Researcher: The target is a ROK family protein from Gemmiger formicilis: MPEQKIQFINDAAAFALGEMTFGQATQAGRALFVAVGTGCGSAFGVNGFLAEEGTPGVPPNGYFYNAPFRDSCVDDYISRRGLEKLSGEMLGVPLDGRALAERIAAGDERAKACFRCFGEQLCDALQPQIEAFCPDTLCMGGQIMASAALFLHPLEKLCTNKKITLYITQDTSLRTMQGLTRAASR

The starting nanobody, numbered sequentially along its chain, is: QVQLQESGGGLVQAGGSLRLSCAASGRISDFLRMGWFRKAPGKEREFVAAIIIILDSTYYADSVKGRFAFSRDNAKNTVYLQMNSLKPEDTAVYYCVAQEIVTDSSGGLFVVTYWGQGTQVTVSS

This is the structural model for those sequences.
């Protein structure tokens, strides 16, 4: 009998489908999708299809938010709460990305250093996944990407060195909605 | 329960042409994507070509660009793969694939990928 594969669409998978259908990854061979928000959402695509379990270099469930990282997991560092924890430690007050960016605009050099540290953590967290999957394309999303210029340089450098095309999605919510094509009523 | 039926495979001399067909039991306009993969003995299944349905946008593996052409006939719920300038390394079982988003009875959203049974293409030297 012909086989079918069924994959639940979480937010990261919807983001990936949107990017592979309407966005920057329509021509990508091996694409990694990461949306940083309340957590570190991730999805993998191969030639426009969400990667199947068992695909070389793809984690067992097709995401890595719970992969070990430092003393915890990726989700605890590469997320809103991770950034707030970092700013709490470095600045004495937990701040989200918007608040950090505002302080940087006001000349706060310690806020600038905090955001750069977050960017280093992001690059460190993604590097094992990038090395395992060998993407040709990486799509970054999440509202924090409005401040990408303040923190993303380590990841940009990694992508340049590995010849990965890096895209930053300007409206992740729209792309996610686009990833959800109206299903047949069946 | 979408079903995909491939046809059009066969034996052809190098340099020749074949056209593969894939008839879908559902409307192809409702899919997100349809495509073709192939599997040769001793090799992993590899991507050949696909179409993003809503954009009518086709894309191809590097090994077949310029030789293969993807098309569709919505009225017949069928997609085609025109294979020209065939080479012995194109010998494989070719599988049609379709991708759609479905909702289960509890409102969960899922992507379902359907695979056909395959059609053998053999290119002799």
């Amino acid at each position: 009998m012909p086989e079918q594969k069924i994959q639940f669409i979480n937010d990261a998978a919807a983001f990936a489908l949107g990017e592979m259908t309407f966005g920057q990854a329509t021509q990508a061979g091996r694409a990694l999708f990461v949306a940083v928000g309340t957590g570190c959402g991730s999805a993998f695509g191969v030639n426009g299809f969400l990667a199947e379990e068992g695909t070389p270099g793809v984690p067992p469930n097709g995401y890595f938010y719970n992969a070990p990282f430092r003393d915890s997991c990726v989700d605890d560092y590469i997320s809103r709460r991770g950034l707030e924890k970092l700013s709490g430690e470095m600045l004495g007050v937990p701040l989200d990305g918007r608040a950090l960016a505002e302080r940087i605009a006001a000349g706060d050099e310690r806020a600038k250093a905090c955001f750069r540290c977050f960017g280093e953590q992001l690059c460190d967290a993604l590097q094992p996944q990038i090395e395992a999957f060998c993407p040709d394309t990486l799509c970054m999303g999440g509202q924090i990407m409005a401040s990408a210029a303040l923190f993303l340089h380590p990841l940009e450098k990694l992508c340049t060195n590995k010849k990965i095309t890096l895209y930053i999605t300007q409206d992740t919510s729209l792309r996610t909605m686009q990833g959800l094509t109206r299903a047949a009523s069946r | 329960q979408v079903q995909l039926q491939e046809s059009g495979g066969g034996l052809v001399q190098a340099g020749g042409s074949l056209r593969l067909s894939c008839a879908a039991s559902g409307r192809i306009s409702d899919f997100l994507r349809m495509g073709w993969f192939r599997k040769a003995p001793g090799k992993e299944r590899e991507f050949v070509a696909a179409i993003i349905i809503i954009l009518d946008s086709t894309y191809y593996a590097d090994s077949v660009k310029g030789r293969f052409a993807f098309s569709r006939d919505n009225a017949k719920n069928t997609v085609y793969l025109q294979m020209n300038s065939l080479k012995p390394e194109d010998t494989a079982v070719y599988y049609c694939v379709a991708q759609e988003i479905v909702t289960d009875s509890s409102g969960g959203l899922f992507v379902v990928t359907y695979w056909g049974q395959g059609t053998q293409v053999t290119v002799s030297s």

Every structure and binding effect we discuss is inferred by computation, not observed in an experiment.

Binder Phe110, in CDR3, lies against target Ile6, Gln7 and Phe8. Is Phe110Arg predicted to make a better binder?

Modeller: No, a worse one. Arginine still reaches Ile6 and Phe8 but loses Gln7. A flexible, charged side chain probably covers this largely hydrophobic patch less well than an aromatic ring, so Phe110 stays.

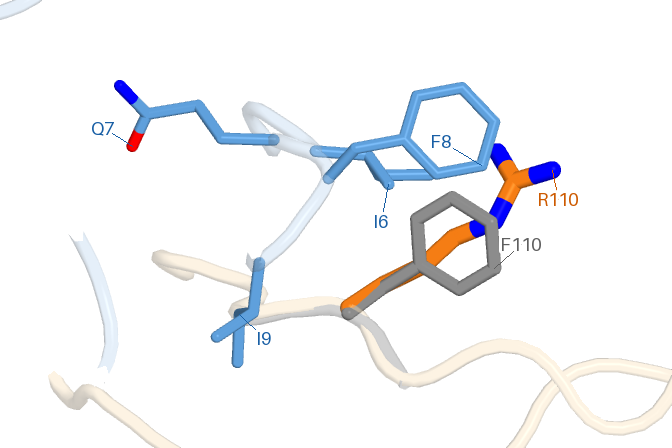
Phe110Arg beside target Ile6, Gln7, Phe8 and Ile9, with the old side chain gray, the new one orange and the target's residues blue. The close-ups each come from a single predicted structure, whose polar contacts are dashed; the description keeps to bonds found in a majority of the models.

Researcher: Ile52 in CDR2 contacts target Thr21 and Thr26. In CDR3, Gln99 meets target Phe49, and Ile101 meets target Ile9, Leu180 and Ala183. What is predicted for complex formation with Ile52Thr/Gln99Met/Ile101Met?

Modeller: It is predicted to be strongly disfavoured. None of the new residues can be placed reliably against the target. Disturbing several contact patches together may be too much, but no single replacement can be blamed.

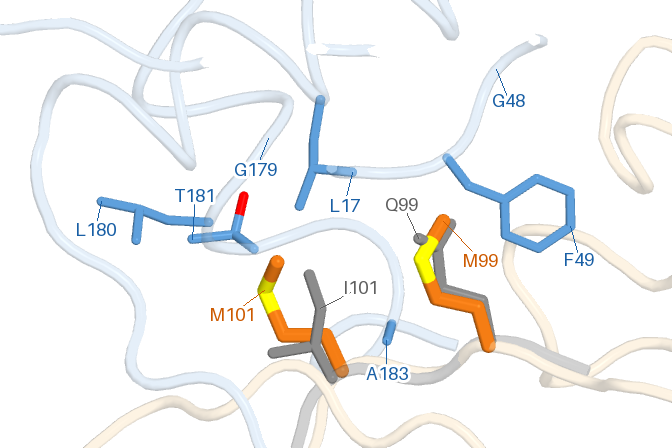
Ile101Met and Gln99Met, with target residues including Leu17, Phe49, Leu180 and Ala183.

Researcher: Tyr59 in CDR2 rests on target Asn47 and hydrogen-bonds to its backbone. In predicted binding, is Tyr59Leu an improvement or a regression?

Modeller: A regression. Leucine contacts target Gln27 and Asn47 but has no hydroxyl for the hydrogen bond, which probably explains the cost. Binder Val111 also loses its packing against target Gln7.

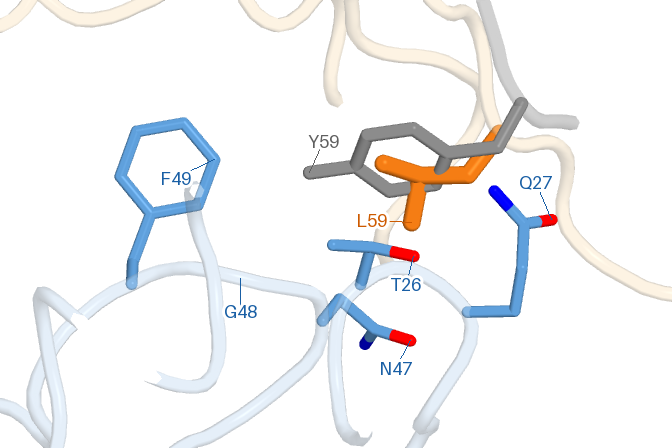
Tyr59Leu near target Thr26, Gln27, Asn47, Gly48 and Phe49.

Researcher: Does Tyr59Ile, replacing that same partner of target Asn47, strengthen or weaken the modelled complex?

Modeller: It weakens it. Isoleucine only grazes target Thr26, Gln27 and Asn47. A new hydrogen bond from binder Ser57 to Gln27 apparently cannot make up for the tyrosine. The starting sequence remains the working design.

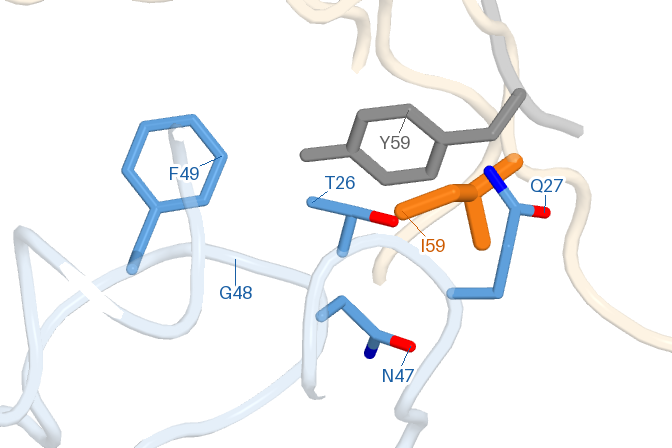
Tyr59Ile with target Thr26, Gln27, Asn47, Gly48 and Phe49.

Researcher: Ile52 sits against target Thr21 and Thr26. Would Ile52Asn be expected to give a better binder?

Modeller: Yes, it would. Asparagine trades that packing for a hydrogen bond to the Thr21 backbone, and nearby binder Ile54 gains contact with target Thr21 and Arg182. A short amide seems to suit this polar spot and may help the loop settle. This mutant becomes the working design.

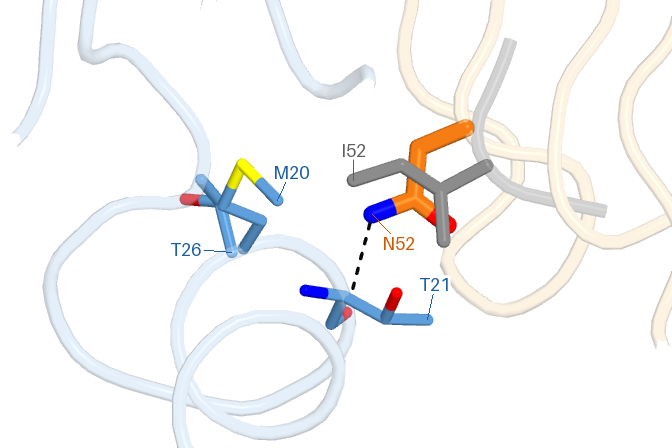
Ile52Asn beside target Met20, Thr21 and Thr26.

Researcher: Tyr59 still has its hydrogen bond and packing with target Asn47. How should Tyr59Ser affect complex formation?

Modeller: The prediction is that it disfavours it. Serine loses Asn47 and merely brushes target Gln27. It has a hydroxyl, but presumably lacks the reach. Taken with leucine and isoleucine, this suggests the site needs both tyrosine's long ring and its polar tip.

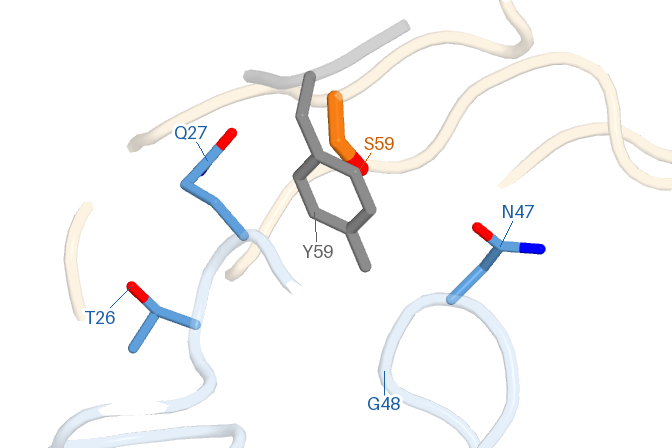
Tyr59Ser near target Thr26, Gln27, Asn47 and Gly48.

Researcher: Phe31 in CDR1 makes only glancing contact with target Arg182. Is Phe31Val a predicted gain or loss against the working design?

Modeller: A large loss. Valine has the same faint contact, so the interface does not explain it. The ring might support the binder's own loop shape, but that is conjecture. Phe31 stays.

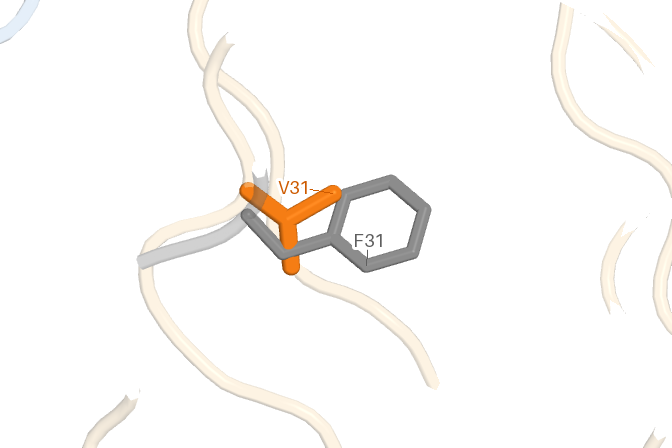
Phe31Val, with no target residue close enough to be drawn.

Researcher: Val97, at the base of CDR3, touches target Phe49. Should Val97Leu make the computed complex stronger or weaker?

Modeller: Weaker, so valine is kept. Leucine also touches Phe49, leaving no obvious cause in the contacts. Binder Arg33, Phe37 and Gln99 gather around the same ring, so there may be little room for a longer side chain.

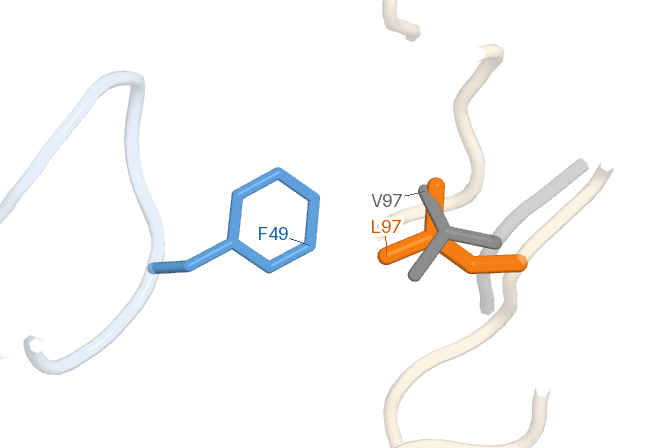
Val97Leu beside target Phe49.

Researcher: Leu109 in CDR3 pairs its backbone with that of target Ile9, while its side chain meets Ile9 and Leu180. Does Leu109Tyr improve predicted binding?

Modeller: Yes, it does. Tyrosine preserves those interactions and extends to target Ala183, while binder Ile101 regains the contact with Leu180 that it had at the start. The broader ring probably fills this hydrophobic patch more completely. It joins Asn52 in the working design.

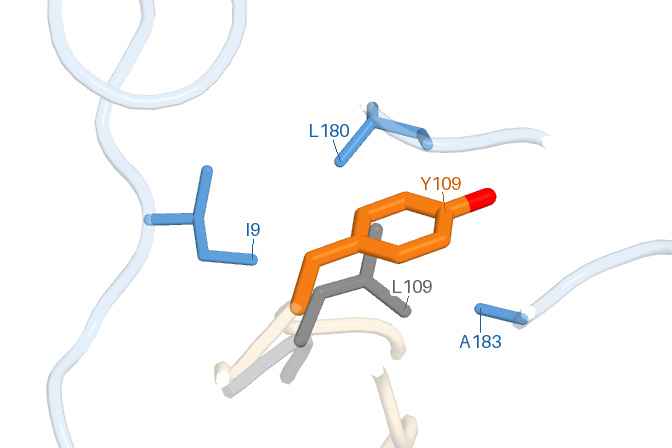
Leu109Tyr with target Ile9, Leu180 and Ala183.

Researcher: The backbone of Ser29, in CDR1, hydrogen-bonds to target Arg182. What is the forecast for complex formation with Ser29Asp?

Modeller: It is predicted to be essentially unaffected. The backbone bond persists, as it needs no particular side chain, and no salt bridge appears despite the opposite charges. The working design keeps serine.

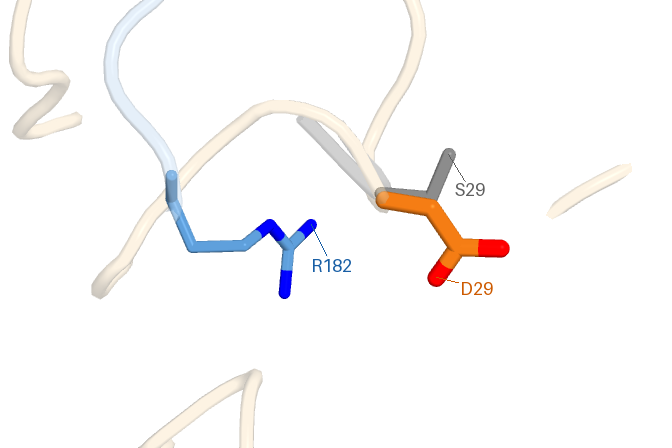
Ser29Asp beside target Arg182.

Researcher: Ile53 in CDR2 has no persistent contact with the target. Is Ile53Val a step forward or back in modelled binding?

Modeller: Neither; it performs on par and is not adopted. Valine makes no lasting contact either. Binder Leu32 loses its contact with target Arg182, apparently at little cost.

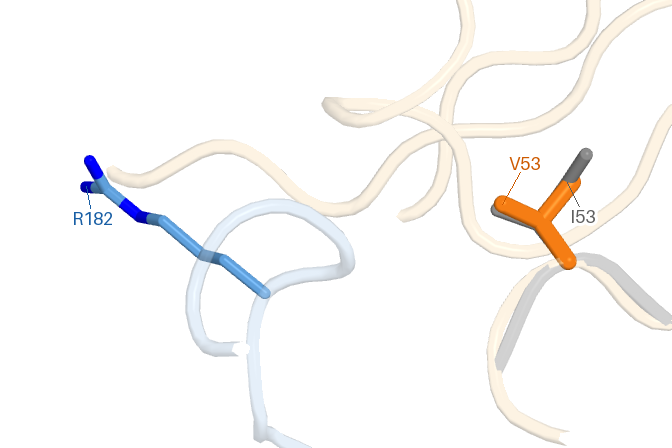
Ile53Val, shown with target Arg182.

Researcher: Asn52 hydrogen-bonds to the backbone of target Thr21. Is Asn52Gln expected to strengthen or weaken the complex?

Modeller: To weaken it greatly, and the prediction offers no dependable placement for the glutamine. The amide is the same, but one extra methylene may carry it past the position the backbone bond requires. Length seems to matter as well as chemistry, and Asn52 stays.

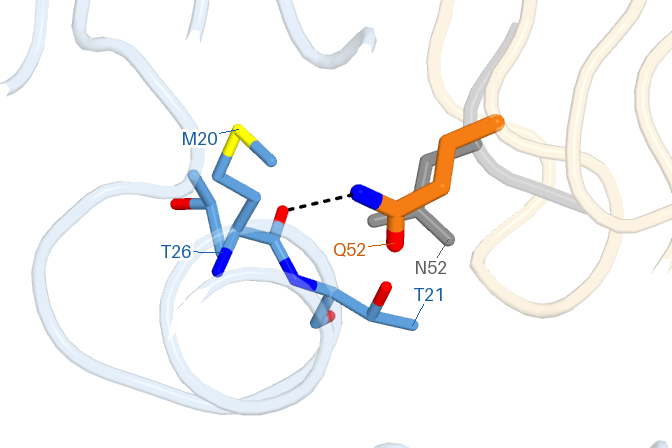
Asn52Gln near target Met20, Thr21 and Thr26.

Researcher: Asp30 in CDR1 just skims target Arg182. Does reversing its charge with Asp30Lys make a better predicted binder?

Modeller: No, it is about the same. Lysine finds no stable partner on the target, and binder Ile101 loses contact with target Leu180. The charge here probably contributes little, and the working design is unchanged.

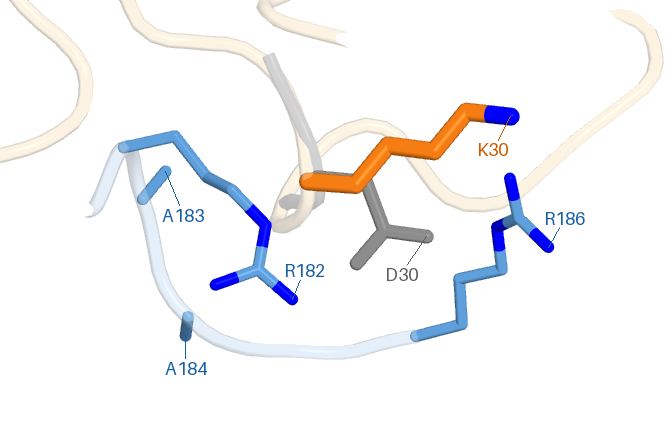
Asp30Lys with target Arg182, Ala183, Ala184 and Arg186.

Researcher: Ser57 in CDR2 has no regular partner on the target. What should Ser57Arg do to complex formation?

Modeller: It is predicted to leave it much as it is. Arginine is long enough to brush target Thr26 and Gln27, but being near a surface seems to add little without a firm interaction. Serine remains.

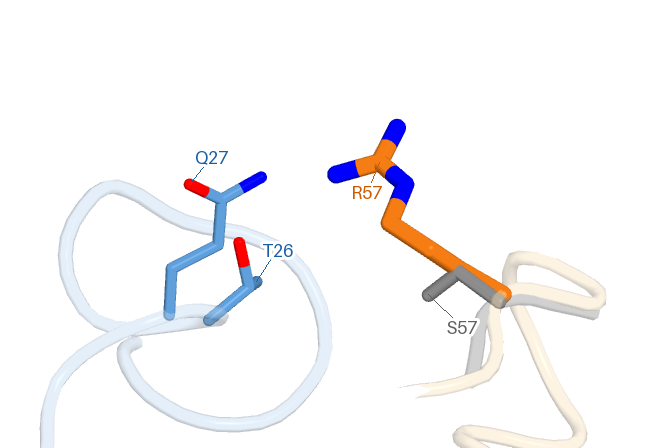
Ser57Arg near target Thr26 and Gln27.

Researcher: Asp30 and Phe31 both lightly touch target Arg182, and Val102 in CDR3 makes no sustained target contact. Is Asp30Glu/Phe31Ile/Val102Ala a predicted improvement or regression?

Modeller: A large regression. Glu30 grazes target Arg182 and Ala183, and Ala102 stays out of contact. The Ile31 backbone now bonds to Arg182, while binder Ser29 loses its own bond there. Binder Val111 gains target Leu50, and Ile101 loses target Leu180. Removing Phe31 is a suspect, given the valine result, but this mutant cannot isolate it.

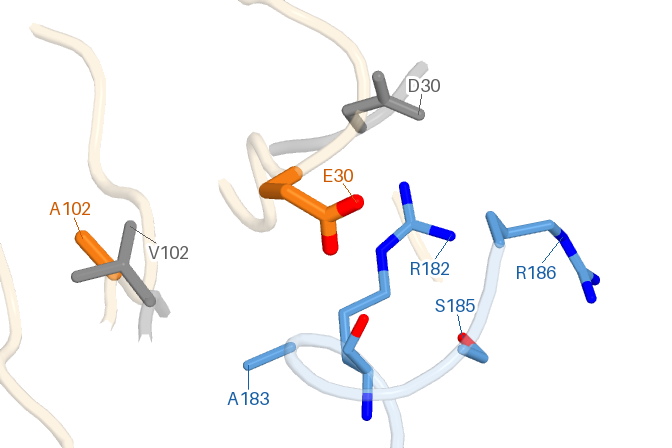
Asp30Glu and Val102Ala with target Arg182, Ala183, Ser185 and Arg186.

Researcher: Asn52 bonds to the target's Thr21 backbone, and Ile54 contacts target Thr21, Phe22 and Arg182. Val111 in CDR3 pairs with the target's Gln7 backbone and lies against Gln7 and Ile9. Does Asn52Val/Ile54Val/Val111Leu strengthen or weaken the predicted complex?

Modeller: It weakens it sharply. Val52 touches Thr21 without the hydrogen bond, and Val54 retains only Phe22. Leu111 keeps the backbone pairing, but its side chain now meets target Ile9 and Leu17. Binder Ala50 gains target Phe49. A looser CDR2 is a plausible cause, though the effects cannot be separated. None is carried forward.

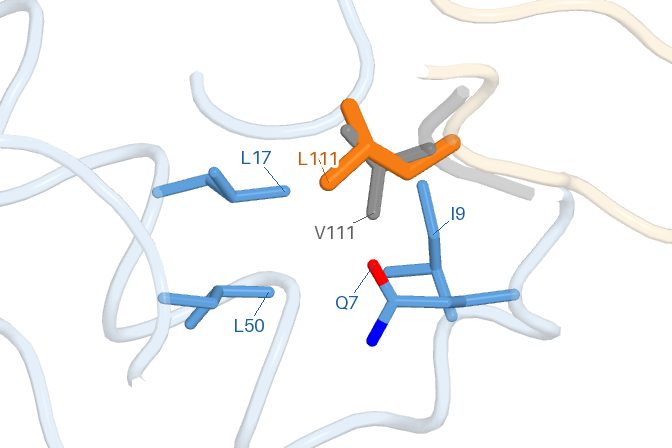
Val111Leu among target Gln7, Ile9, Leu17 and Leu50.

Researcher: Asp30 is at the fringe of target Arg182, and Leu55 in CDR2 is only just in reach of target Thr21 and Thr26. Ile101 sits on target Ile9, Leu180 and Ala183. Is Asp30Asn/Leu55Phe/Ile101Val expected to bind better?

Modeller: No, the prediction is far worse. Asn30 has no lasting contact, Phe55 meets target Phe22, and Val101 loses Ala183. The smaller valine may underfill the hydrophobic patch, or the new ring may displace CDR2; no mutant tests either alone. The working design stands.

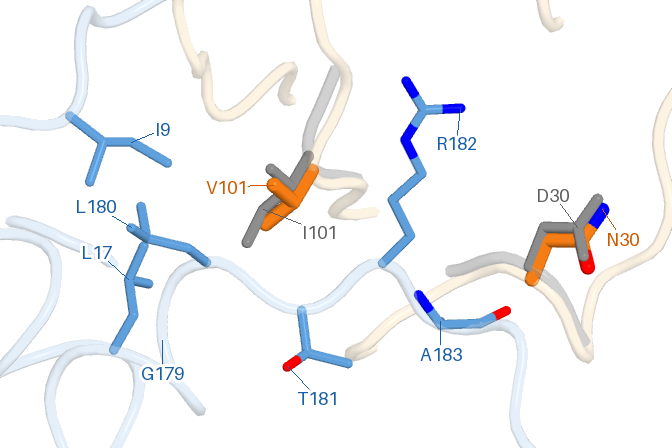
Ile101Val and Asp30Asn, with target residues including Ile9, Leu180, Arg182 and Ala183.

Researcher: Ser29 bonds through its backbone to target Arg182, which Leu32 in CDR1 also contacts. Gly108 in CDR3 hardly reaches target Phe8. What is predicted for complex formation with Ser29Asp/Leu32Ile/Gly108Leu?

Modeller: It is predicted to be favoured, and the mutant becomes the working design. Asp29 keeps the backbone bond, while Ile32 only brushes target Thr21 and Thr181. Leu108 puts a hydrophobic side chain against Phe8, and binder Thr103 gains a backbone pairing with target Arg186. Covering Phe8 is an appealing explanation, and Ser29Asp alone changed little, but neither of the other replacements is tested separately.

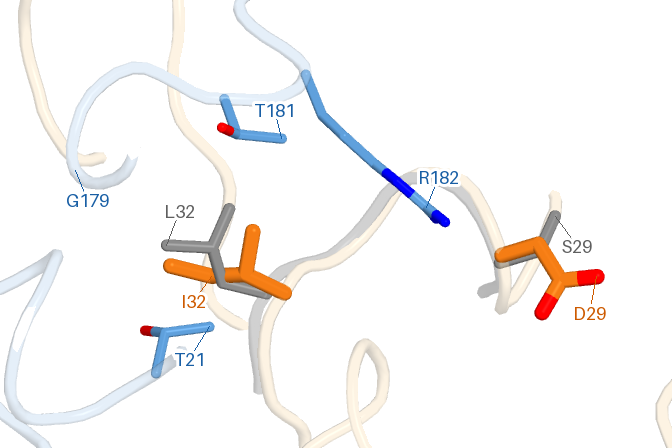
Leu32Ile and Ser29Asp with target Thr21, Gly179, Thr181 and Arg182.

Researcher: Which design comes out best overall?

Modeller: That last mutant, which carries Ser29Asp/Leu32Ile/Ile52Asn/Gly108Leu/Leu109Tyr. It is predicted to bind far better than the start, and its interface is modelled with confidence.

Its sequence is: QVQLQESGGGLVQAGGSLRLSCAASGRIDDFIRMGWFRKAPGKEREFVAAINIILDSTYYADSVKGRFAFSRDNAKNTVYLQMNSLKPEDTAVYYCVAQEIVTDSSGLYFVVTYWGQGTQVTVSS

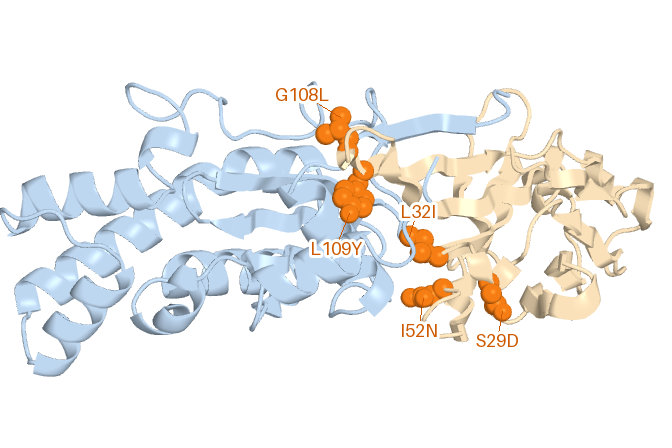
The whole final complex, with the target pale blue, the binder pale orange and the side chains that differ from the start as orange spheres.

Researcher: What does this target want from a binder?

Modeller: The predictions favour a binder that runs alongside the target's N-terminal strand. Binder Tyr109, Val111, Thr113 and Trp115 pair their backbones with target Ile9, Gln7, Lys5 and Glu3. Hydrophobic side chains build on that pairing: Phe110 against target Ile6 and Phe8, and Tyr109 with Ile101 over target Ile9, Leu180 and Ala183. Leu108 on target Phe8 fits the pattern, though its own contribution is uncertain.

In CDR2, they favour polar groups with the right reach: asparagine at 52 for the target's Thr21 backbone and tyrosine at 59 for its Asn47 backbone. Around target Phe49, the compact Val97 is preferred to leucine, alongside binder Arg33, Phe37 and Gln99. The final model also has salt bridges from binder Arg45 to target Glu52 and from binder Glu100 to target Arg186, though no replacement probes them.

The predictions argue against arginine at 110, a longer amide at 52, aliphatic or small residues at 59, and shrinking Phe31, however peripheral it looks. The single replacements at binder positions 29, 30, 53 and 57 make little predicted difference, so these appear to offer some freedom but little gain.